Target, a MoaD/ThiS family protein from Eubacteriales: MALIRFLAPFNKITKVDSLQLDVKSIREMAGELVNIFGKEMDVILNKEGELSPGIVILVNRRNAHTLKGADTVLQEDSEVIIVPYIYGG

Starting nanobody, numbered sequentially like the target: QVQLQESGGGLVQAGGSLRLSCAASGTESSIFTMGWYRQAPGKERELVASIYSDGTTRYADSVKGRFTISRDNAKNTVYLQMNSLKPEDTAVYYCAVMREIRDRGGPHRIYWGQGTQVTVSS

Modelled complex:
């Protein structure tokens, strides 16, 4: 199970600060979050299915943009932090 | 662990009504979020309605004005009143609850029911 942490403003959409999900990639995580929380979470991937430049996803403290983006693999006990891109993220 | 028991599904003519119920057991405390999801054949599961511990609700655009979610906190039970049913509402409906893994914190997890079939004939 990956541990997903939601920082503001995403925790206002989910109404929880953290959630365990059985997902194996950022792409799978993004799809499952939309299925669970609805279209307001449809902000992680862009229309091409790539990691949106307007969001920062940290996988075990590493920016997913510098890994494999949406195809970044999630392991058991991976920690994923979802934050808005403020600047320099 | 958390056990979910769904009831109230069935076959109904278009324009009719159904009331779904889902009782949660295996937890000592109130559940933070309860909801109904549905999955039609060949499609992904989608949110239909959710109700939070503070009583606020959320609905999919396709059911707004026709479906009403409610809960009885004393029974840990969530209800979905479905009115003005259409053939496109035909799906397996799943109850879900979101709660903390441990009584005193920890991350949340989602627990799913087994599903109940709703079939709306034209």
């Amino acid at each position: 199970m990956a541990l997903i942490r939601f920082l503001a403003p995403f925790n206002k959409i989910t109404k929880v600060d953290s959630l365990q999900l059985d997902v194996k990639s950022i792409r799978e995580m993004a799809g499952e979050l939309v299925n669970i929380f609805g279209k307001e979470m449809d902000v992680i991937l862009n229309k091409e299915g790539e990691l949106s430049p307007g969001i920062v996803i940290l996988v075990n403290r590493r920016n997913a943009h510098t890994l494999k983006g949406a195809d970044t693999v999630l392991q058991e006990d991976s920690e994923v932090i979802i934050v808005p891109y403020i600047y320099g993220g | 662990q958390v056990q979910l028991q769904e009831s109230g599904g069935g076959l109904v003519q278009a324009g009719g009504s159904l009331r779904l119920s889902c009782a949660a057991s295996g937890t000592e405390s109130s559940i933070f979020t309860m909801g109904w999801y549905r999955q039609a054949p060949g499609k992904e599961r989608e949110l239909v309605a959710s109700i939070y511990s503070d009583g606020t609700t959320r609905y999919a655009d396709s059911v707004k004005g026709r479906f009403t979610i409610s809960r009885d906190n004393a029974k840990n039970t969530v209800y979905l009143q479905m009115n003005s049913l259409k053939p496109e509402d035909t799906a397996v409906y799943y109850c879900a609850v979101m709660r903390e893994i441990r009584d005193r914190g920890g991350p949340h997890r989602i627990y799913w029911g087994q599903g109940t079939q709703v079939t709306v004939s034209s």

The site combined a target strand (Ser18 to Leu21), a loop (Lys15 and Val16) and a helical patch around Ile36 and Phe37. The binder's CDR3 ran along the strand, its CDR2 faced Lys15, and its framework met the helix. All structures and binding effects here came from computer prediction, with no laboratory test behind them.

The first step was D54Q+P107M+R109H. Binder Asp54 had grazed target Lys15, Pro107 had rested on Leu3 and Gln20, and Arg109 had touched Met1 and hydrogen-bonded to Gln20. With this variant, binding was predicted to be strongly disfavoured. No reliable binding arrangement emerged, so the loss could not be traced to one change.

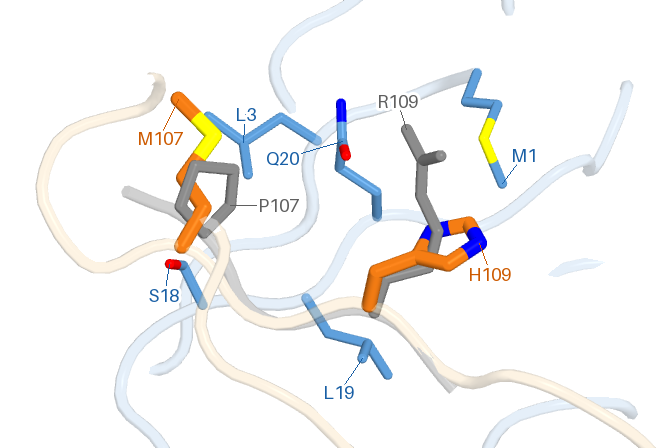
P107M and R109H near target Met1, Leu3 and Gln20, with old side chains in gray, new ones in orange and target residues in blue. Throughout, dashed lines are the polar contacts of just the one model drawn; some don't hold up in repeat predictions, and the text doesn't count them.

G106S+R109W+I110L also began from the starting design. Besides Arg109, it replaced Gly106, which had brushed target Ser18, and Ile110, which had lain against Leu19 and Ile36. Incorporating these changes was predicted to cut affinity sharply. The binder's placement was again uncertain, leaving no contacts to interpret.

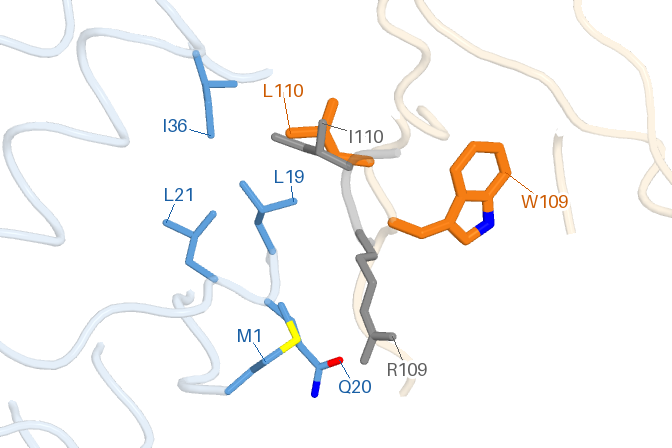
I110L and R109W near target Leu19, Gln20 and Ile36.

Y52K+R58E+R109K altered Arg109 along with CDR2, where Tyr52 had leaned on target Lys15. Binder Arg58 had hydrogen-bonded to the backbone of Ile13 and Phe37 and formed a salt bridge with Glu40. Introducing the set greatly lowered predicted affinity and gave no dependable complex. Placing lysine beside Lys15 and glutamate beside Glu40 may have caused repulsion, although Arg109 had now been replaced in every large loss.

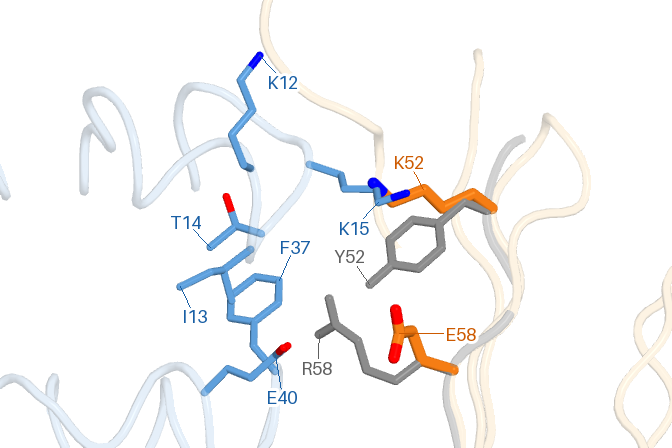
R58E and Y52K laid onto the starting design's pose, near target Ile13, Lys15, Phe37 and Glu40.

T56D replaced a CDR2 threonine that had only skimmed target Lys15. Under this variant, the modelled interaction was favoured, and it became the parent sequence. Asp56 sat against Lys15 and formed a salt bridge with it, the likely source of the gain. Binder Arg58 also picked up a hydrogen bond to the Lys12 backbone and came close to Lys15, a like-charge pairing that the new carboxylate may have eased.

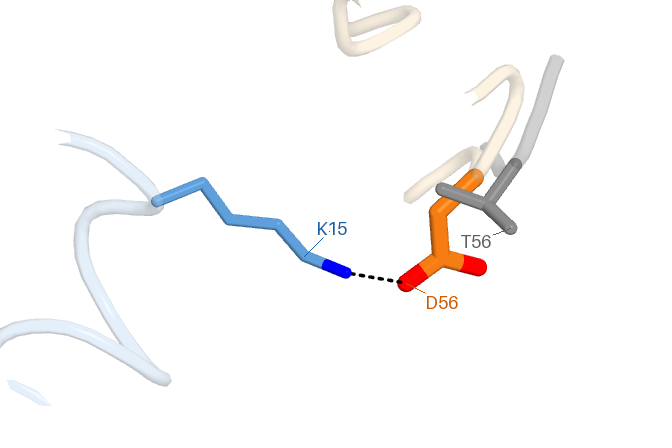
T56D beside target Lys15.

Next came F32E+R104M+H108Y. Binder Phe32 and Arg104 had made no lasting contact, while His108 had touched target Val16 and paired its backbone with Ser18 and Gln20. Incorporating these changes left expected affinity about the same, so the parent sequence stayed. Tyr108 kept the histidine's contacts, as backbone hydrogen bonds can survive a side-chain swap. Glu32 only grazed Lys15 and Val16, and Met104 found no steady partner.

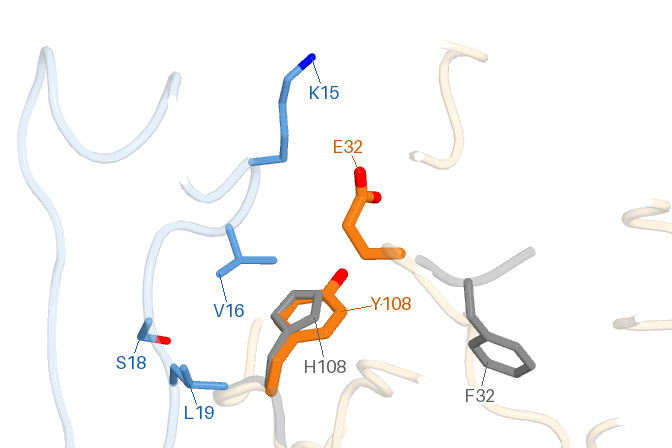
H108Y and F32E near target Lys15, Val16 and Ser18.

F32E+P107I+H108Y repeated two of those changes and replaced binder Pro107, which in the parent sequence lay against target Leu3, Ser18 and Gln20. Introducing this combination raised predicted affinity, and it was carried forward. Ile107 touched the same residues and Glu32 settled against Lys15 and Val16, although framework Glu44 lost its hydrogen bond to target Asn35. Comparison with the previous step pointed to isoleucine, whose branched side chain suits a strand, but the two variants also differed at position 104.

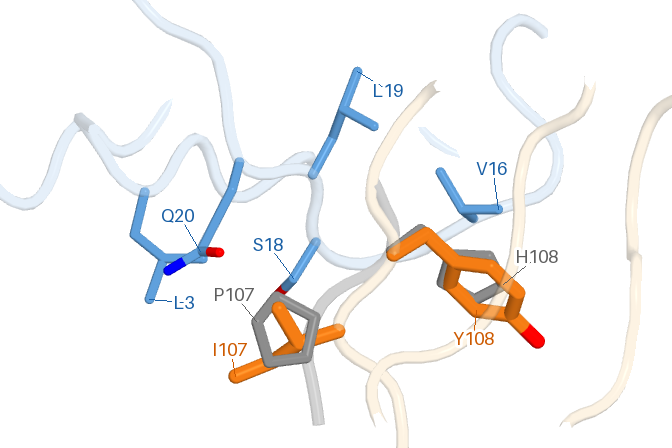
H108Y and P107I near target Leu3, Val16, Ser18 and Gln20.

Y52I+G106H replaced the binder tyrosine resting on target Lys15 and the glycine near Ser18. Under this variant, binding was predicted to be disfavoured. Ile52 still reached Lys15 and His106 only brushed Ser18. However, binder Asp54 and Asp56, which had both formed salt bridges with Lys15 in the parent sequence, lost them, and Glu32 lost its contact there too. The aromatic ring may have held the lysine in place for these acids.

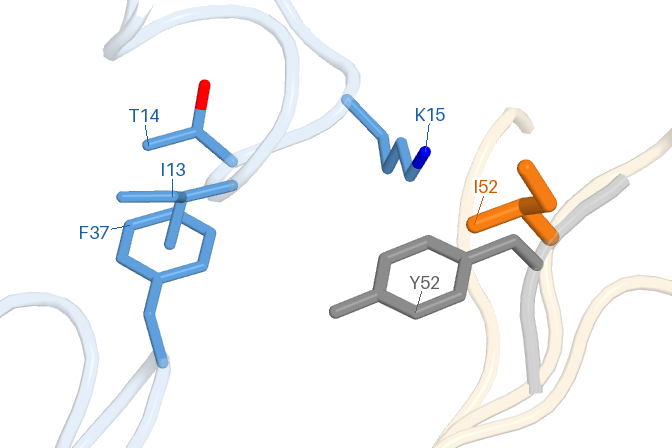
Y52I near target Thr14, Lys15 and Phe37.

D54Y+G106Y put tyrosines in place of binder Asp54, a salt-bridge partner of target Lys15, and Gly106, beside Ser18. Incorporating the pair reduced computed affinity. Tyr54 made no lasting contact and Tyr106 only skimmed Ser18, while binder Glu32 slipped off Lys15 and Val16, and Met98 off Val16. Giving up a charge pair for rings with little to touch was a plausible cause.

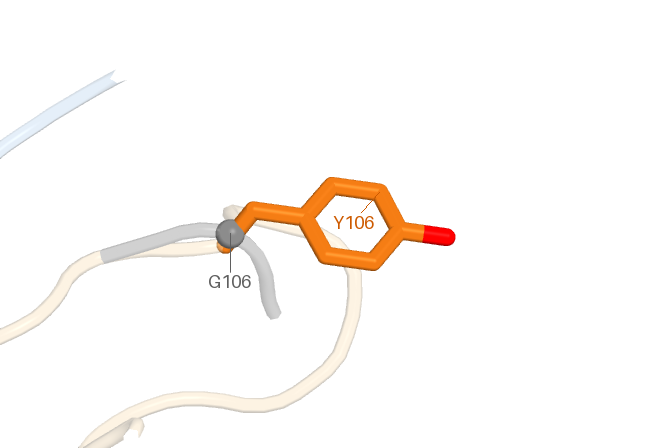
G106Y, with no target residue close enough to be drawn.

T33I+Y52Q changed binder Thr33, which had grazed target Thr14, and revisited Tyr52 beside Lys15. Introducing them lowered predicted affinity. Ile33 made only faint contacts with Thr14, Lys15 and Val16. Gln52 still touched Lys15, but the Asp54 and Asp56 salt bridges vanished again. Seeing this with both a greasy and a polar replacement strengthened the case for the ring, though neither was tested alone.

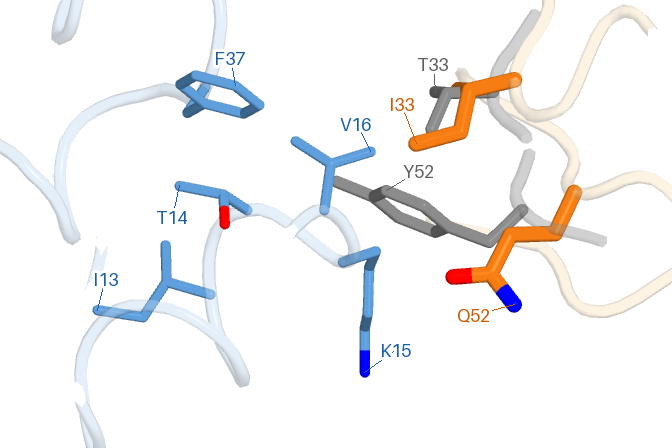
Y52Q and T33I near target Thr14, Lys15, Val16 and Phe37.

I107M changed just the binder isoleucine lying on target Leu3, Ser18 and Gln20. Under this variant, the modelled interaction was disfavoured. Met107 kept Leu3 and Gln20 but lost Ser18, to which the Gly106 backbone now hydrogen-bonded. Binder Met98 also lost Val16 and Leu19, and Glu32 lost Lys15. Hydrophobicity alone was evidently not enough, and the more flexible methionine probably seated CDR3 less well.

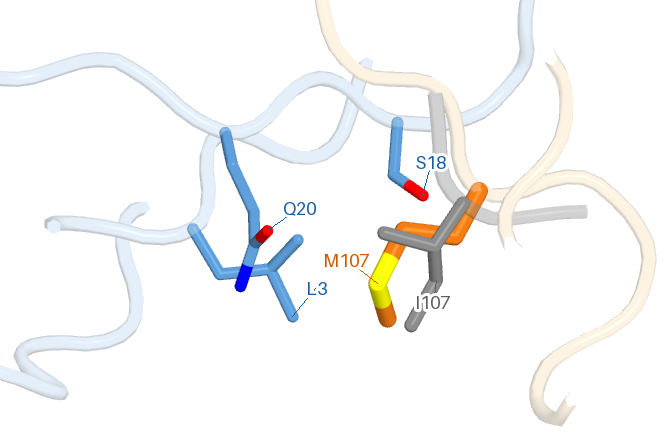
I107M near target Leu3, Ser18 and Gln20.

T33I+I110V again replaced binder Thr33, near target Thr14, and shortened Ile110, which had been touching Ile36. Incorporating both was predicted to reduce affinity. Val110 touched Leu19 instead, Ile33 only brushed Thr14 and Phe37, and binder Glu32 lost Lys15. Valine may have been too short for this hydrophobic patch, but T33I, present in the earlier loss too, could equally have been responsible.

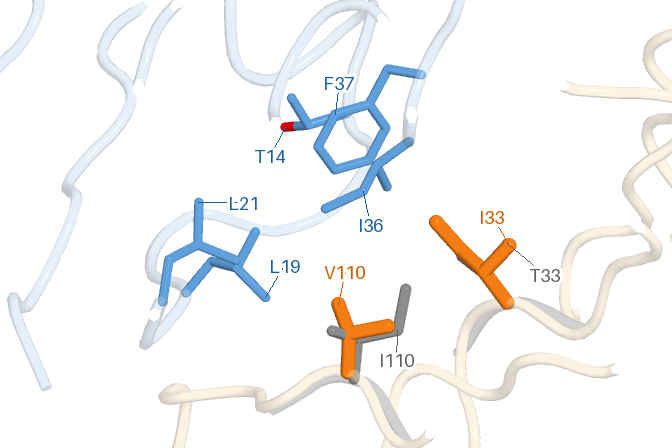
I110V and T33I near target Thr14, Leu19, Ile36 and Phe37.

E28T+T57I+R104M changed binder residues that had no stable contact with the target. Introducing them raised predicted affinity, giving a new parent sequence. Thr28 and Ile57 stayed out of contact, and Met104 just reached target Gln20. Elsewhere, binder Asp54 settled against Lys15, Arg58 hydrogen-bonded to the Phe37 backbone, and Ile110 touched Leu19. The effect looked indirect, and no single change could be credited.

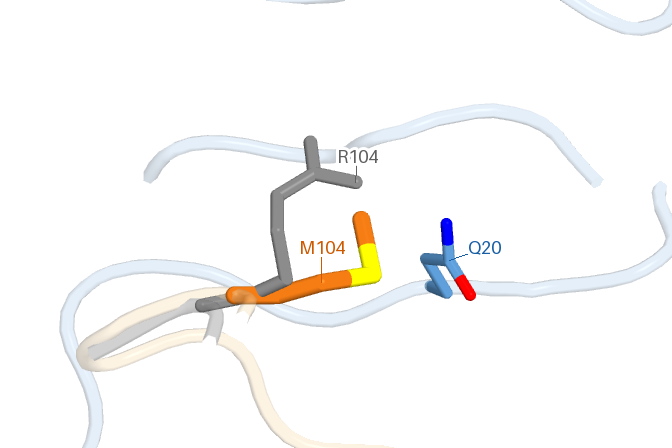
R104M near target Gln20.

G106A+Y108K+R109K went back to the strand contacts. Binder Gly106 had skimmed target Ser18, Tyr108 had covered Val16 while pairing with the strand, and Arg109 had touched Met1 and hydrogen-bonded to Gln20. Under this variant, binding was predicted to be heavily disfavoured. Lys108 kept the tyrosine's contacts and Ala106 stayed marginal, but Lys109 made only faint contacts and no hydrogen bond. Binder Glu32 also left Lys15 and Val16. Arginine's longer, flat-ended side chain may have been needed to engage Gln20.

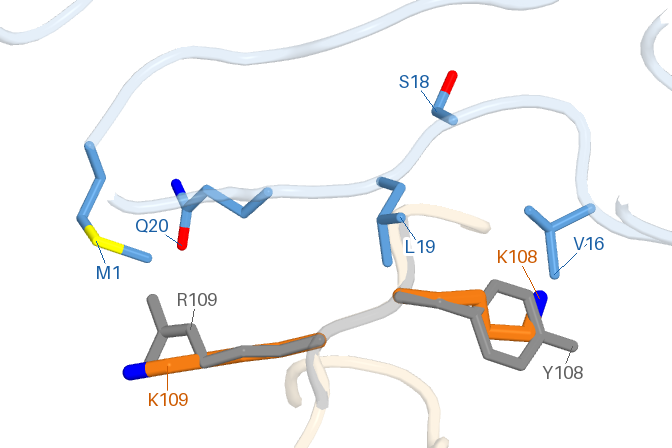
Y108K and R109K near target Met1, Val16, Ser18 and Gln20.

I101K+M104T+G106L replaced binder Ile101, which had rested on target Gln20, along with Met104 and Gly106, in light contact with Gln20 and Ser18 respectively. Incorporating these reduced expected affinity. Lys101 only grazed Gln20, Thr104 had no steady contact, and Leu106 added little, while binder Ile107 lost Ser18. Looser packing around Gln20 was one possible cause, and losing glycine's backbone freedom was another.

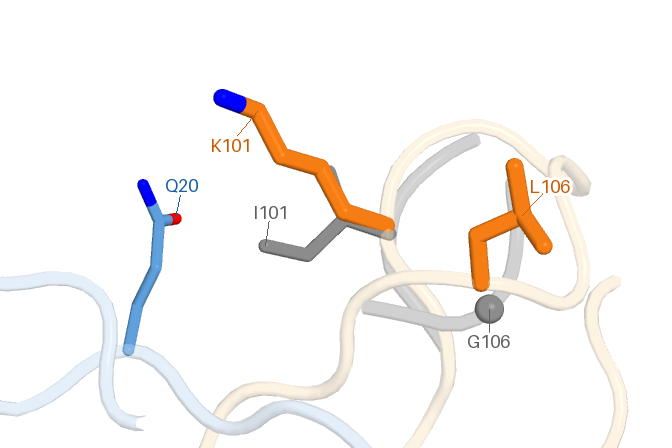
I101K and G106L near target Gln20.

T33G+G105P changed two binder residues that lacked steady target contacts in the parent sequence. Introducing them raised predicted affinity, and both were kept. Neither new residue engaged the target, but binder Tyr52 gained contact with Phe37, while Glu32 lost Lys15 and Ile107 lost Ser18. Glycine may have made room for Tyr52, or proline may have stiffened CDR3; the contacts did not settle it.

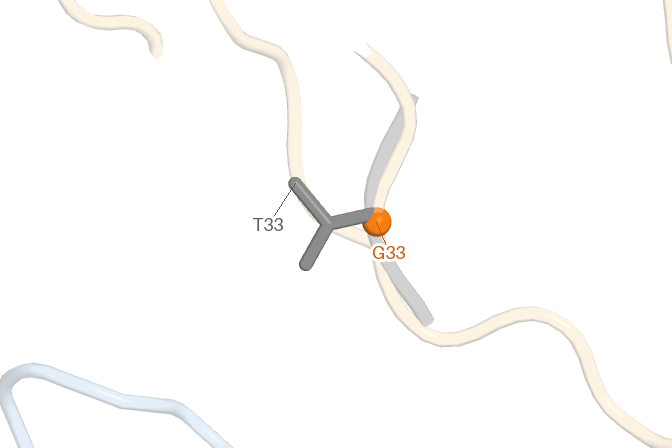
T33G, with no target residue close enough to be drawn.

E32R reversed the charge of a binder residue lying against target Val16. Under this variant, predicted binding was essentially unaffected, and the parent sequence stayed. Arg32 touched Lys15 and Val16 and hydrogen-bonded to the Lys15 backbone. That bond may have offset the like charges, or charge may simply have mattered little here.

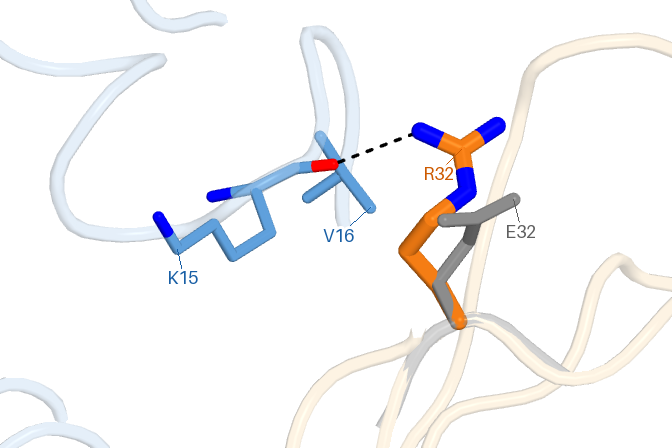
E32R near target Lys15 and Val16.

The best design carried E28T+F32E+T33G+T56D+T57I+R104M+G105P+P107I+H108Y. Its interface was modelled with confidence, and its predicted binding was far better than that of the starting nanobody.

Final sequence: QVQLQESGGGLVQAGGSLRLSCAASGTTSSIEGMGWYRQAPGKERELVASIYSDGDIRYADSVKGRFTISRDNAKNTVYLQMNSLKPEDTAVYYCAVMREIRDMPGIYRIYWGQGTQVTVSS

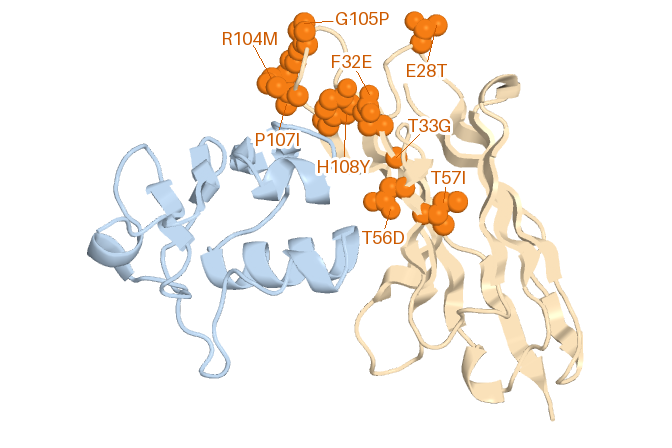
The final complex, with the target in pale blue, the binder in pale orange and the changed side chains as orange spheres.

Overall, the predictions favoured a binder that surrounded target Lys15 with aspartates at 54 and 56 and a tyrosine at 52. Along the target strand, they favoured backbone pairing through position 108, isoleucine at 107 against Leu3, and arginine at 109 hydrogen-bonding to Gln20. Binder Met98, Ile101 and Ile110 supplied hydrophobic packing across Val16, Leu19, Gln20, Ile36 and Phe37. Binder Tyr37 and Arg58 hydrogen-bonded to the target backbone, and Asp61 paired with target Lys39. Position 32 accepted either charge.

The clearest things to avoid were methionine at 107 and replacing Arg109, which accompanied every large predicted loss. Removing the ring at 52 or the acid at 54, replacing Ile110, and adding bulk at 33 or 106 also went with weaker predicted binding. Apart from I107M, these changes were only tried in combination, so their individual costs remained uncertain.